The target is ribosomal silencing factor RsfS from Clostridiaceae.

Target sequence: MDNKLMELVEKIVQVIDDKHGEDILALDISKVSSICDYFIITTGASIRQVKSICDEIEDQLAKIDVIPRHKEGYHNGKWILLDYGDIVIHIFHEEDRGFYSLERIWKDAEIVNIDKAVKDNI

Starting minibinder: NNLSEDDEEAEFLKKKKKLYDLIDKLYEKGKIDDAEHADDLKDMVKAYPGNADFLIRLFKHLLQ

The predicted pose of the binder on its target:
Amino acid sequence: MDNKLMELVEKIVQVIDDKHGEDILALDISKVSSICDYFIITTGASIRQVKSICDEIEDQLAKIDVIPRHKEGYHNGKWILLDYGDIVIHIFHEEDRGFYSLERIWKDAEIVNIDKAVKDNI
Amino acid sequence: NNLSEDDEEAEFLKKKKKLYDLIDKLYEKGKIDDAEHADDLKDMVKAYPGNADFLIRLFKHLLQ
């Protein structure tokens, strides 16, 4: 496990938690696929909050010169995807948890312990 | 951005057809558990047209 990559995962989770993202989940995909190393998934209670979480992640990571390769779904706000290569972030509106169908593909992925980064939601 | 909604819909329809073909191949190769899961993934493709590009990358990768 790359120590710098895990530090980035923890930073992203902390940003999400600071913006009150709910149901924050980090999955270690690296053992089941080479598409990326981690998924980070969260929900927002409103489309505005989903976009706000996305914006803050981008703003904070830009400060350390980390720029997404792909950004999808922002206009609609039901499922925003930020693809940073090794980390792919999924931000769902709470009524749009369609990720469950996709999650079945990753049923063997390990859940990453994020207790250090998410103190209010533990 | 001033892209028309008709252009976006036409682009999605092409991607949807590609995604359905990829899902069918994943099922045929045993990468998807069963036909109900394949149908659920197709429903997800329709529900989230703004995420088609990621889904194409994902499903192509899973076929390798």
């Amino acid at each position: 496990m790359d120590n710098k990559l895990m530090e980035l995962v923890e930073k992203i989770v902390q940003v999400i938690d600071d913006k009150h993202g709910e149901d924050i989940l980090a999955l270690d995909i690296s053992k089941v696929s080479s598409i990326c190393d981690y998924f980070i998934i969260t929900t927002g209670a409103s489309i505005r909050q989903v976009k706000s979480i996305c914006d803050e992640i981008e703003d904070q990571l830009a400060k350390i010169d980390v720029i997404p390769r792909h950004k999808e779904g922002y206009h609609n706000g039901k499922w925003i995807l930020l693809d940073y290569g090794d980390i792919v972030i999924h931000i769902f509106h709470e009524e749009d948890r369609g990720f469950y169908s996709l999650e079945r593909i990753w049923k063997d992925a390990e859940i990453v312990n994020i207790d250090k980064a998410v103190k209010d939601n533990i | 951005n001033n892209l028309s909604e008709d252009d976006e819909e036409a682009e999605f329809l092409k991607k949807k057809k590609k995604l359905y073909d990829l899902i069918d191949k994943l099922y045929e190769k045993g990468k998807i558990d069963d036909a109900e899961h394949a149908d659920d993934l197709k429903d997800m493709v329709k529900a989230y047209p703004g995420n088609a590009d990621f889904l194409i990358r994902l499903f192509k990768h899973l076929l390798q």

Every structure and binding outcome here is a computational prediction, not a measurement.

Binder Leu41 (helix 2) packs against target Ser101 and Ile105, and Phe54 (helix 3) against target Trp79, Leu81 and His90, its backbone hydrogen-bonding to Glu72. How does p.Leu41Asp/p.Phe54Lys compare with the starting baseline?

Result: The mutant underperforms in silico and yields no reliable pose. Both mutations put charge on largely nonpolar patches, where shedding water is probably costly.

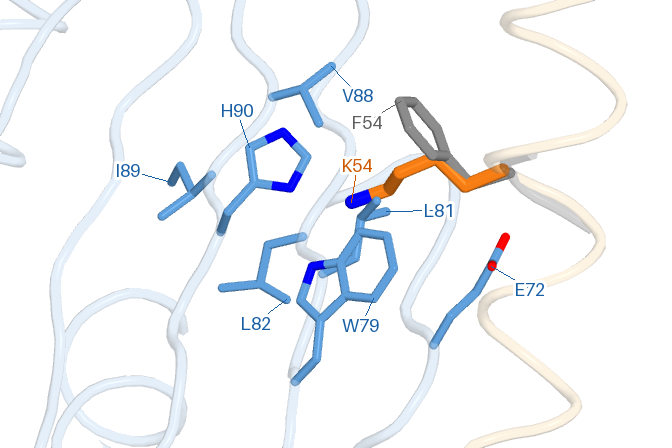
The p.Phe54Lys mutation overlaid on the baseline pose near target Trp79, Leu81 and His90, with the old side chain gray, the new one orange and target residues blue. Each close-up shows one of several predicted models, with close polar atoms joined by dashes; some don't hold up in repeat predictions, and the text doesn't count them.

Binder Met44 (helix 2) touches target Gly98, while His61 (helix 3) lies against target Ser34 and Ile35. What does p.Met44Val/p.His61Ser do?

Result: It is computed to be strongly favorable and becomes the baseline. Val44 adds target Leu102, Ser61 hydrogen-bonds to target Ser33, and binder Phe54 reaches target Phe39, although binder Leu58 and Leu62 lose target Trp106. Smaller side chains may seat the helices better, but neither mutation can be credited alone.

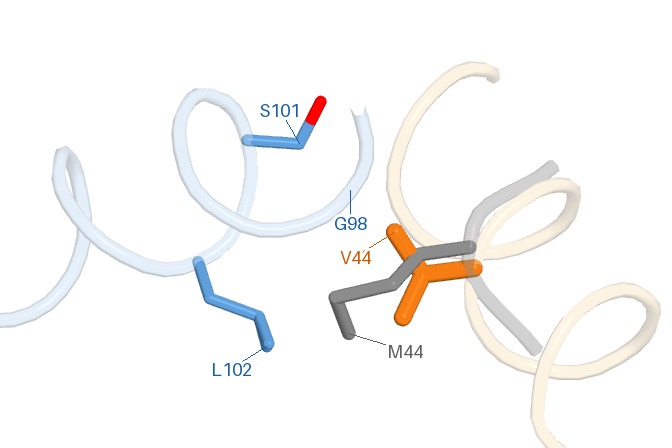
The p.Met44Val mutation beside target Gly98, Ser101 and Leu102.

In the binder loop, Tyr48 packs against target Lys78, Trp79, Asp96 and Gly98, hydrogen-bonding to the last two. Binder Asn51 touches target Trp79 and hydrogen-bonds to its backbone. How does p.Tyr48Ile/p.Asn51Met fare?

Result: It underperforms badly in silico. Ile48 keeps only target Trp79, while Met51 meets target Glu72, Trp79 and Leu81. The new packing apparently cannot replace the lost hydrogen bonds.

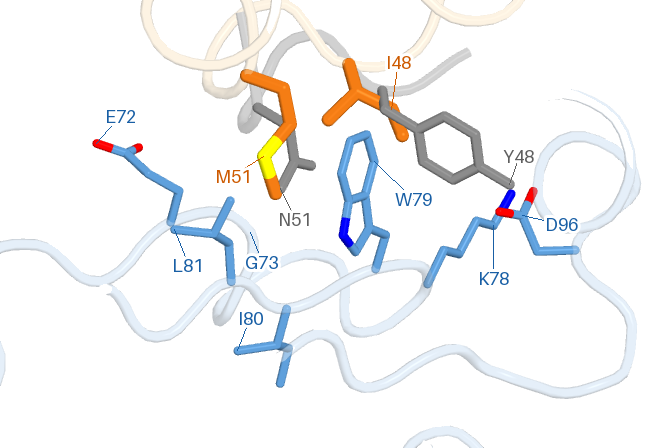
The p.Tyr48Ile/p.Asn51Met mutations near target Glu72, Trp79, Leu81 and Asp96.

Binder Ser61 hydrogen-bonds to target Ser33, and the terminal Gln64 grazes target Ser34. What follows from p.Ser61Val/p.Gln64Asn?

Result: The pair is computed to be highly unfavorable, with no dependable pose. Valine lacks serine's hydroxyl, a plausible cause, though the terminal mutation may contribute.

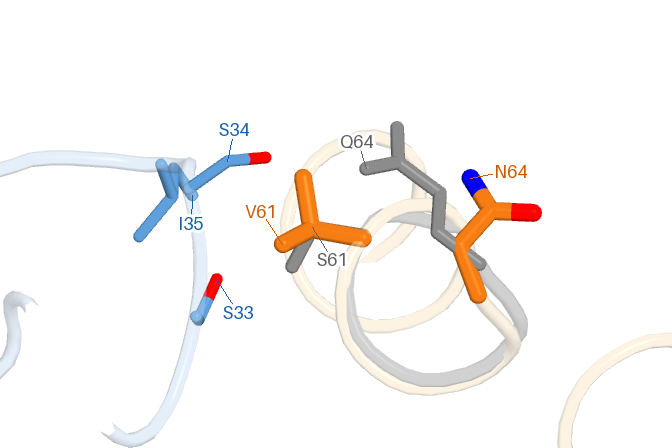
The p.Ser61Val/p.Gln64Asn mutations overlaid on the baseline pose beside target Ser33, Ser34 and Ile35.

Binder Val44 rests on target Gly98 and Leu102, and loop residue Gly50 skims target Glu72 and Gly73. What is the effect of p.Val44Ile/p.Gly50Asn?

Result: This mutant underperforms in silico. Ile44 adds target Ser101 and Asn50 stays peripheral, but binder Leu41 loses Ser101 and binder Tyr48 loses its bond to the target Gly98 backbone. Extra bulk may displace these neighbors, or the loop may need glycine's flexibility.

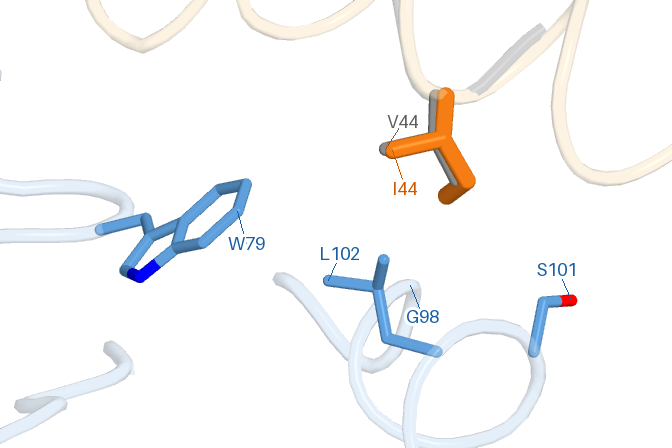
The p.Val44Ile mutation near target Gly98, Ser101 and Leu102.

Binder Asn51 bonds to the target Trp79 backbone, while Phe59 (helix 3) only brushes target Ile105. Where does p.Asn51Asp/p.Phe59Leu stand?

Result: It is computed to be very unfavorable, and its placement is uncertain. Aspartate cannot donate a side-chain hydrogen bond and brings negative charge near target Glu72. Losing Phe59 could also disturb the binder's own packing.

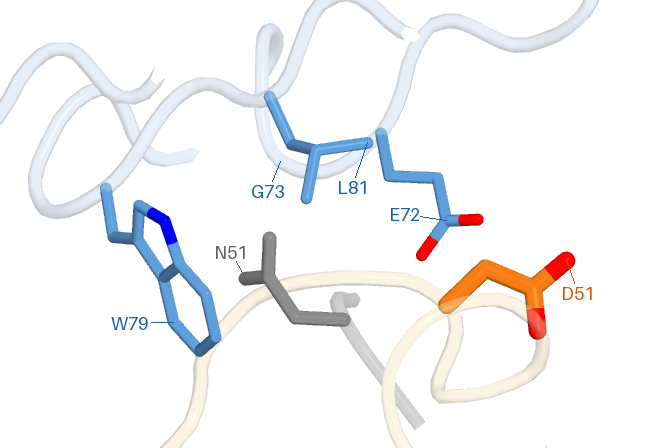
The p.Asn51Asp mutation overlaid on the baseline pose near target Glu72 and Trp79.

Binder Tyr48 spans target Lys78, Trp79, Asp96 and Gly98, whereas Leu58 (helix 3) packs only against target Ile35. What happens with p.Tyr48His/p.Leu58Phe?

Result: The mutant outperforms the baseline in silico and replaces it. His48 retains packing on target Trp79 and the hydrogen bond to Asp96. Phe58 reaches target Ser33, Ile35, Phe39, Ile105 and Trp106, while binder Phe54 loses target Val88. Filling this hydrophobic pocket probably helps, though the mutations are not tested separately.

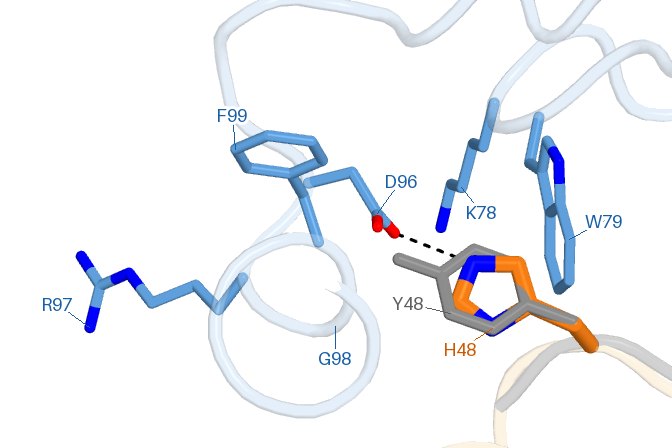
The p.Tyr48His mutation beside target Trp79, Asp96 and Gly98.

Binder His37 (helix 2) hydrogen-bonds to the target Ser101 backbone and leans on Arg104. Binder Val44 touches target Gly98 and Leu102. How does p.His37Gln/p.Val44Ile perform?

Result: It is computed to be unfavorable. Gln37 keeps the bond but leaves target Arg104, and Ile44 trades its partners for target Phe99. Helix 2 may shift, at a cost that new polar contacts from binder Asp33 and Asp40 do not repay.

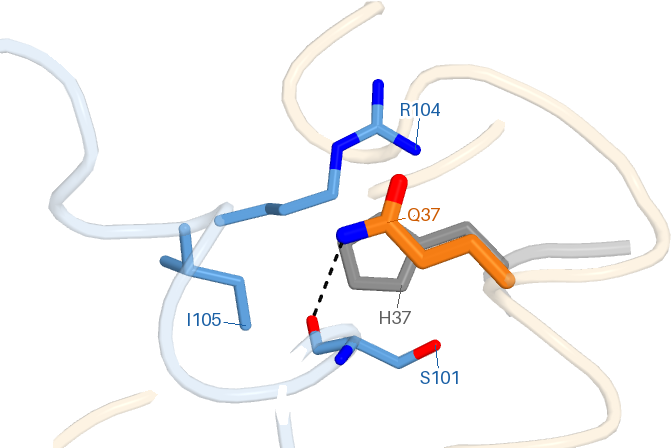
The p.His37Gln mutation near target Ser101, Arg104 and Ile105.

Binder Asp40 (helix 2) and Ala52 (helix 3) make glancing contact with target Ser101 and Glu72, respectively. What comes of p.Asp40Ile/p.Ala52Gln?

Result: In silico, it underperforms by a wide margin. Both new side chains stay marginal, yet binder Asp34 loses its salt bridge to target Arg104, and binder His37 loses target Ser101 and Arg104. The damage seems indirect.

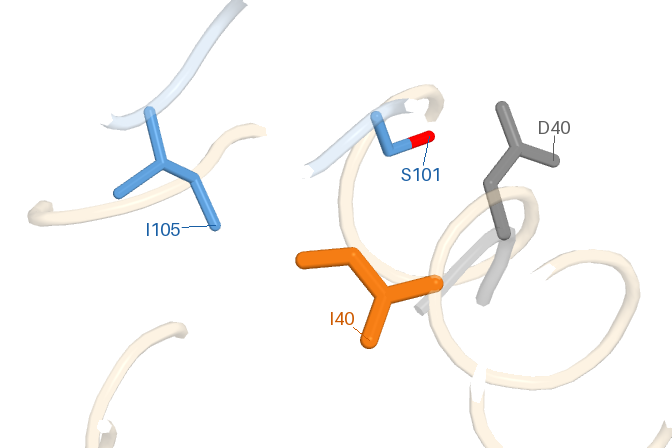
The p.Asp40Ile mutation beside target Ser101 and Ile105.

Binder Phe54 sits among target Ile35, Phe39, Trp79, Leu81 and His90. Binder Arg57 (helix 3) packs against target His70 and forms salt bridges with Glu72 and Asp83. What does p.Phe54Leu/p.Arg57Ile yield?

Result: It is computed to be strongly unfavorable, without a trustworthy pose. Leucine likely underfills the pocket, and isoleucine cannot pair with the acids.

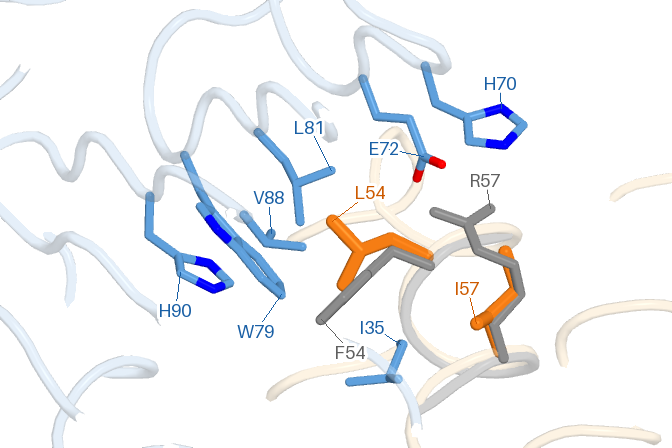
The p.Phe54Leu/p.Arg57Ile mutations overlaid on the baseline pose near target His70, Glu72, Trp79 and Leu81.

Binder His37 engages target Ser101 and Arg104, and binder Phe54 fills the pocket by target Trp79. How does p.His37Phe/p.Phe54Val compare?

Result: It greatly underperforms in silico, and no convincing pose emerges. Phenylalanine cannot make histidine's side-chain hydrogen bond, and valine probably leaves a cavity.

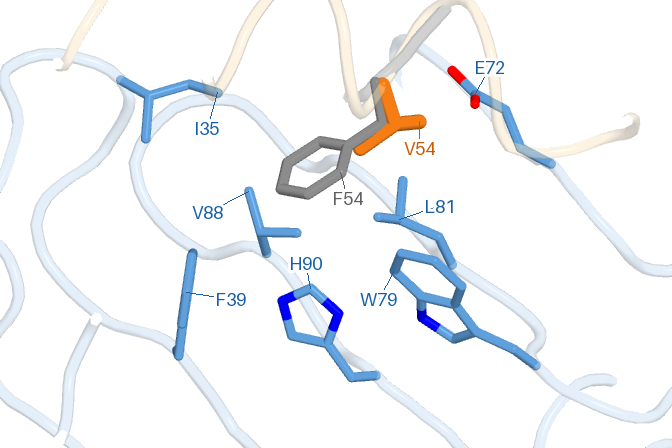
The p.Phe54Val mutation overlaid on the baseline pose among target Phe39, Trp79, Leu81 and His90.

With binder His37 against target Ser101 and Arg104, and binder Arg57 paired with target Glu72 and Asp83, what does p.His37Gln/p.Arg57Gln do?

Result: The computed effect is highly unfavorable. Gln37 preserves histidine's contacts, but Gln57 merely grazes target Ile35. The missing salt bridges are the likelier cause.

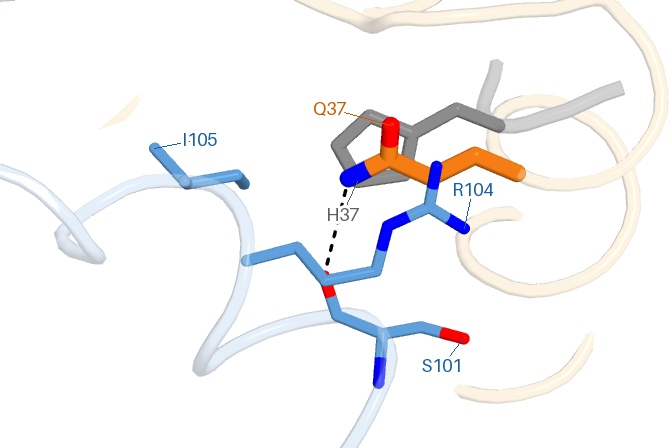
The p.His37Gln mutation beside target Ser101 and Arg104.

Binder Val44 contacts target Gly98 and Leu102, and Leu55 (helix 3) contacts target Trp79. How does p.Val44Ile/p.Leu55Phe turn out?

Result: It underperforms severely in silico. Ile44 swaps target Leu102 for Ser101. Phe55 still touches target Trp79, but binder Asn51 and Phe54 no longer pack against it, which suggests crowding.

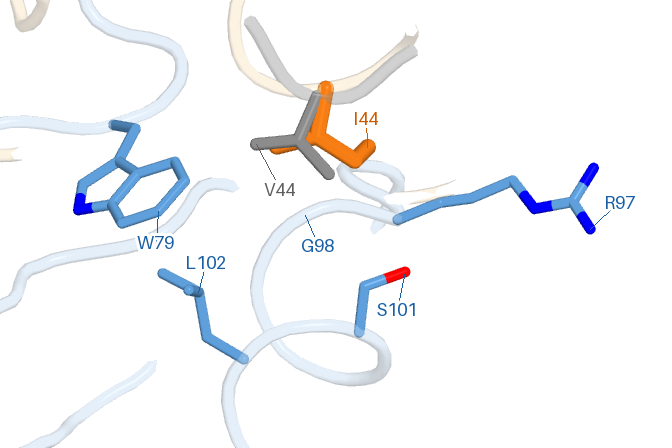
The p.Val44Ile mutation near target Trp79, Gly98, Ser101 and Leu102.

Binder His37 hydrogen-bonds to the target Ser101 backbone, and binder His48 to target Asp96. What is the outcome of p.His37Glu/p.His48Leu?

Result: The mutant is computed to be very unfavorable. Glu37 still touches target Arg104 and Leu48 target Trp79, but both hydrogen bonds vanish, probably because neither side chain is a donor. Binder Asp34 also loses its salt bridge.

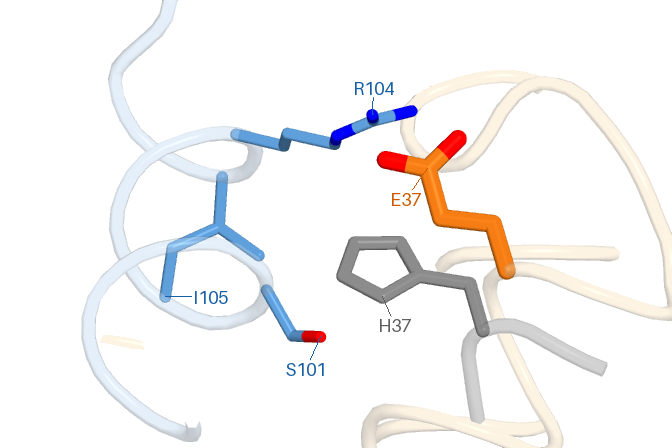
The p.His37Glu mutation near target Ser101, Arg104 and Ile105.

Binder His37 contacts target Ser101 and Arg104, while binder Ala52 skims target Glu72. How does p.His37Gln/p.Ala52Gly fare?

Result: It underperforms in silico. Gln37 keeps target Arg104 but here misses the hydrogen bond, and Gly52 remains peripheral. Glutamine may hold that bond less reliably, and glycine may loosen helix 3.

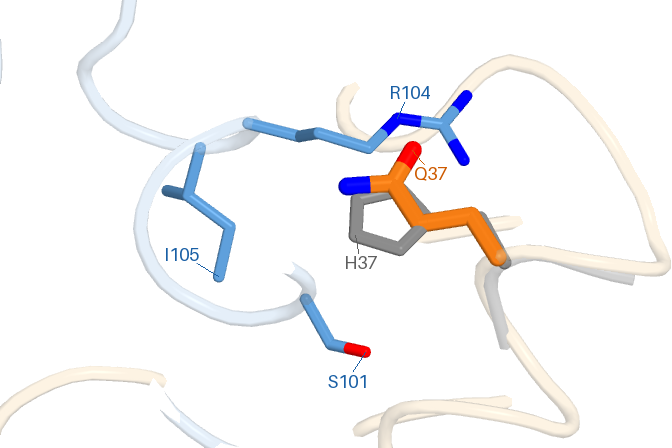
The p.His37Gln mutation with target Ser101, Arg104 and Ile105.

Binder Leu41 packs against target Ser101, Leu102 and Ile105, and binder Arg57 bridges target Glu72 and Asp83. What does p.Leu41Phe/p.Arg57Gln bring?

Result: It is computed to be strongly unfavorable. Phe41 keeps leucine's partners, while Gln57 forfeits the salt bridges, again a likely cause. Binder Val44 also loses target Leu102, and binder Asn51 its hydrogen bond.

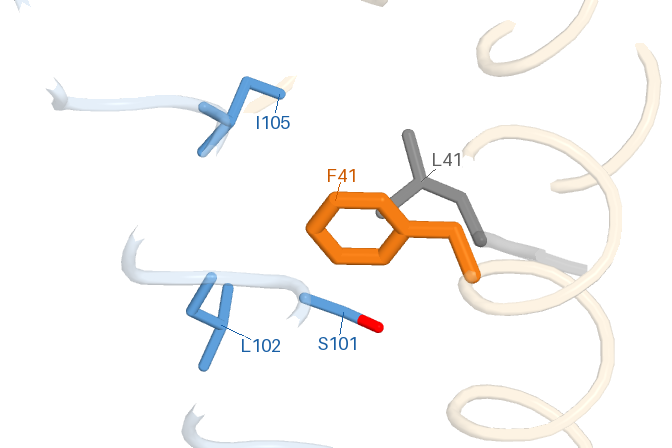
The p.Leu41Phe mutation beside target Ser101, Leu102 and Ile105.

The best design carries p.Met44Val/p.Tyr48His/p.Leu58Phe/p.His61Ser. It far outperforms the start in silico, with a confidently predicted interface.

Final sequence: NNLSEDDEEAEFLKKKKKLYDLIDKLYEKGKIDDAEHADDLKDVVKAHPGNADFLIRFFKSLLQ

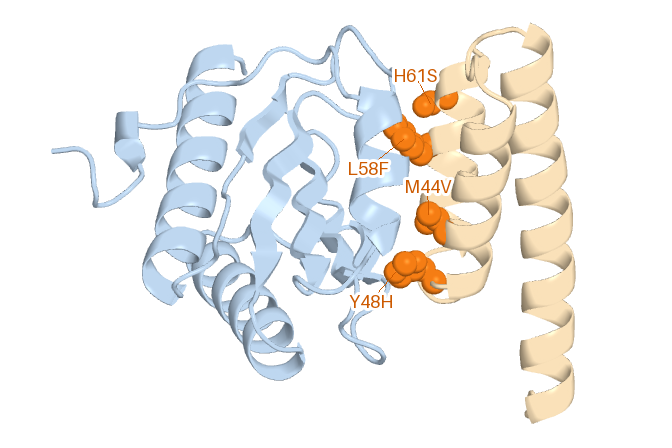
The final complex, with the target pale blue, the binder pale orange and side chains that differ from the start as orange spheres.

For this target, the predictions favor aromatic binder residues Phe54 and Phe58 over the hydrophobic surface formed by target Ile35, Phe39, Trp79, Leu81 and Trp106. They favor modest aliphatic side chains alongside: binder Leu41 and Val44 against target Leu102, and binder Leu55 against target Trp79.

Around that core, they favor charge pairing, with binder Arg57 facing target Glu72 and Asp83, and binder Asp34 facing target Arg104. They also favor hydrogen bonds from binder His37, His48, Asn51 and Ser61 to target Ser101, Asp96, Trp79 and Ser33, respectively.

Since mutations come in pairs, individual contributions remain inferences. With that caution, the predictions argue against charging the binder's hydrophobic core, shrinking Phe54, neutralizing Arg57, enlarging Val44 or Leu55, and replacing hydrogen-bond donors with nonpolar or acidic side chains.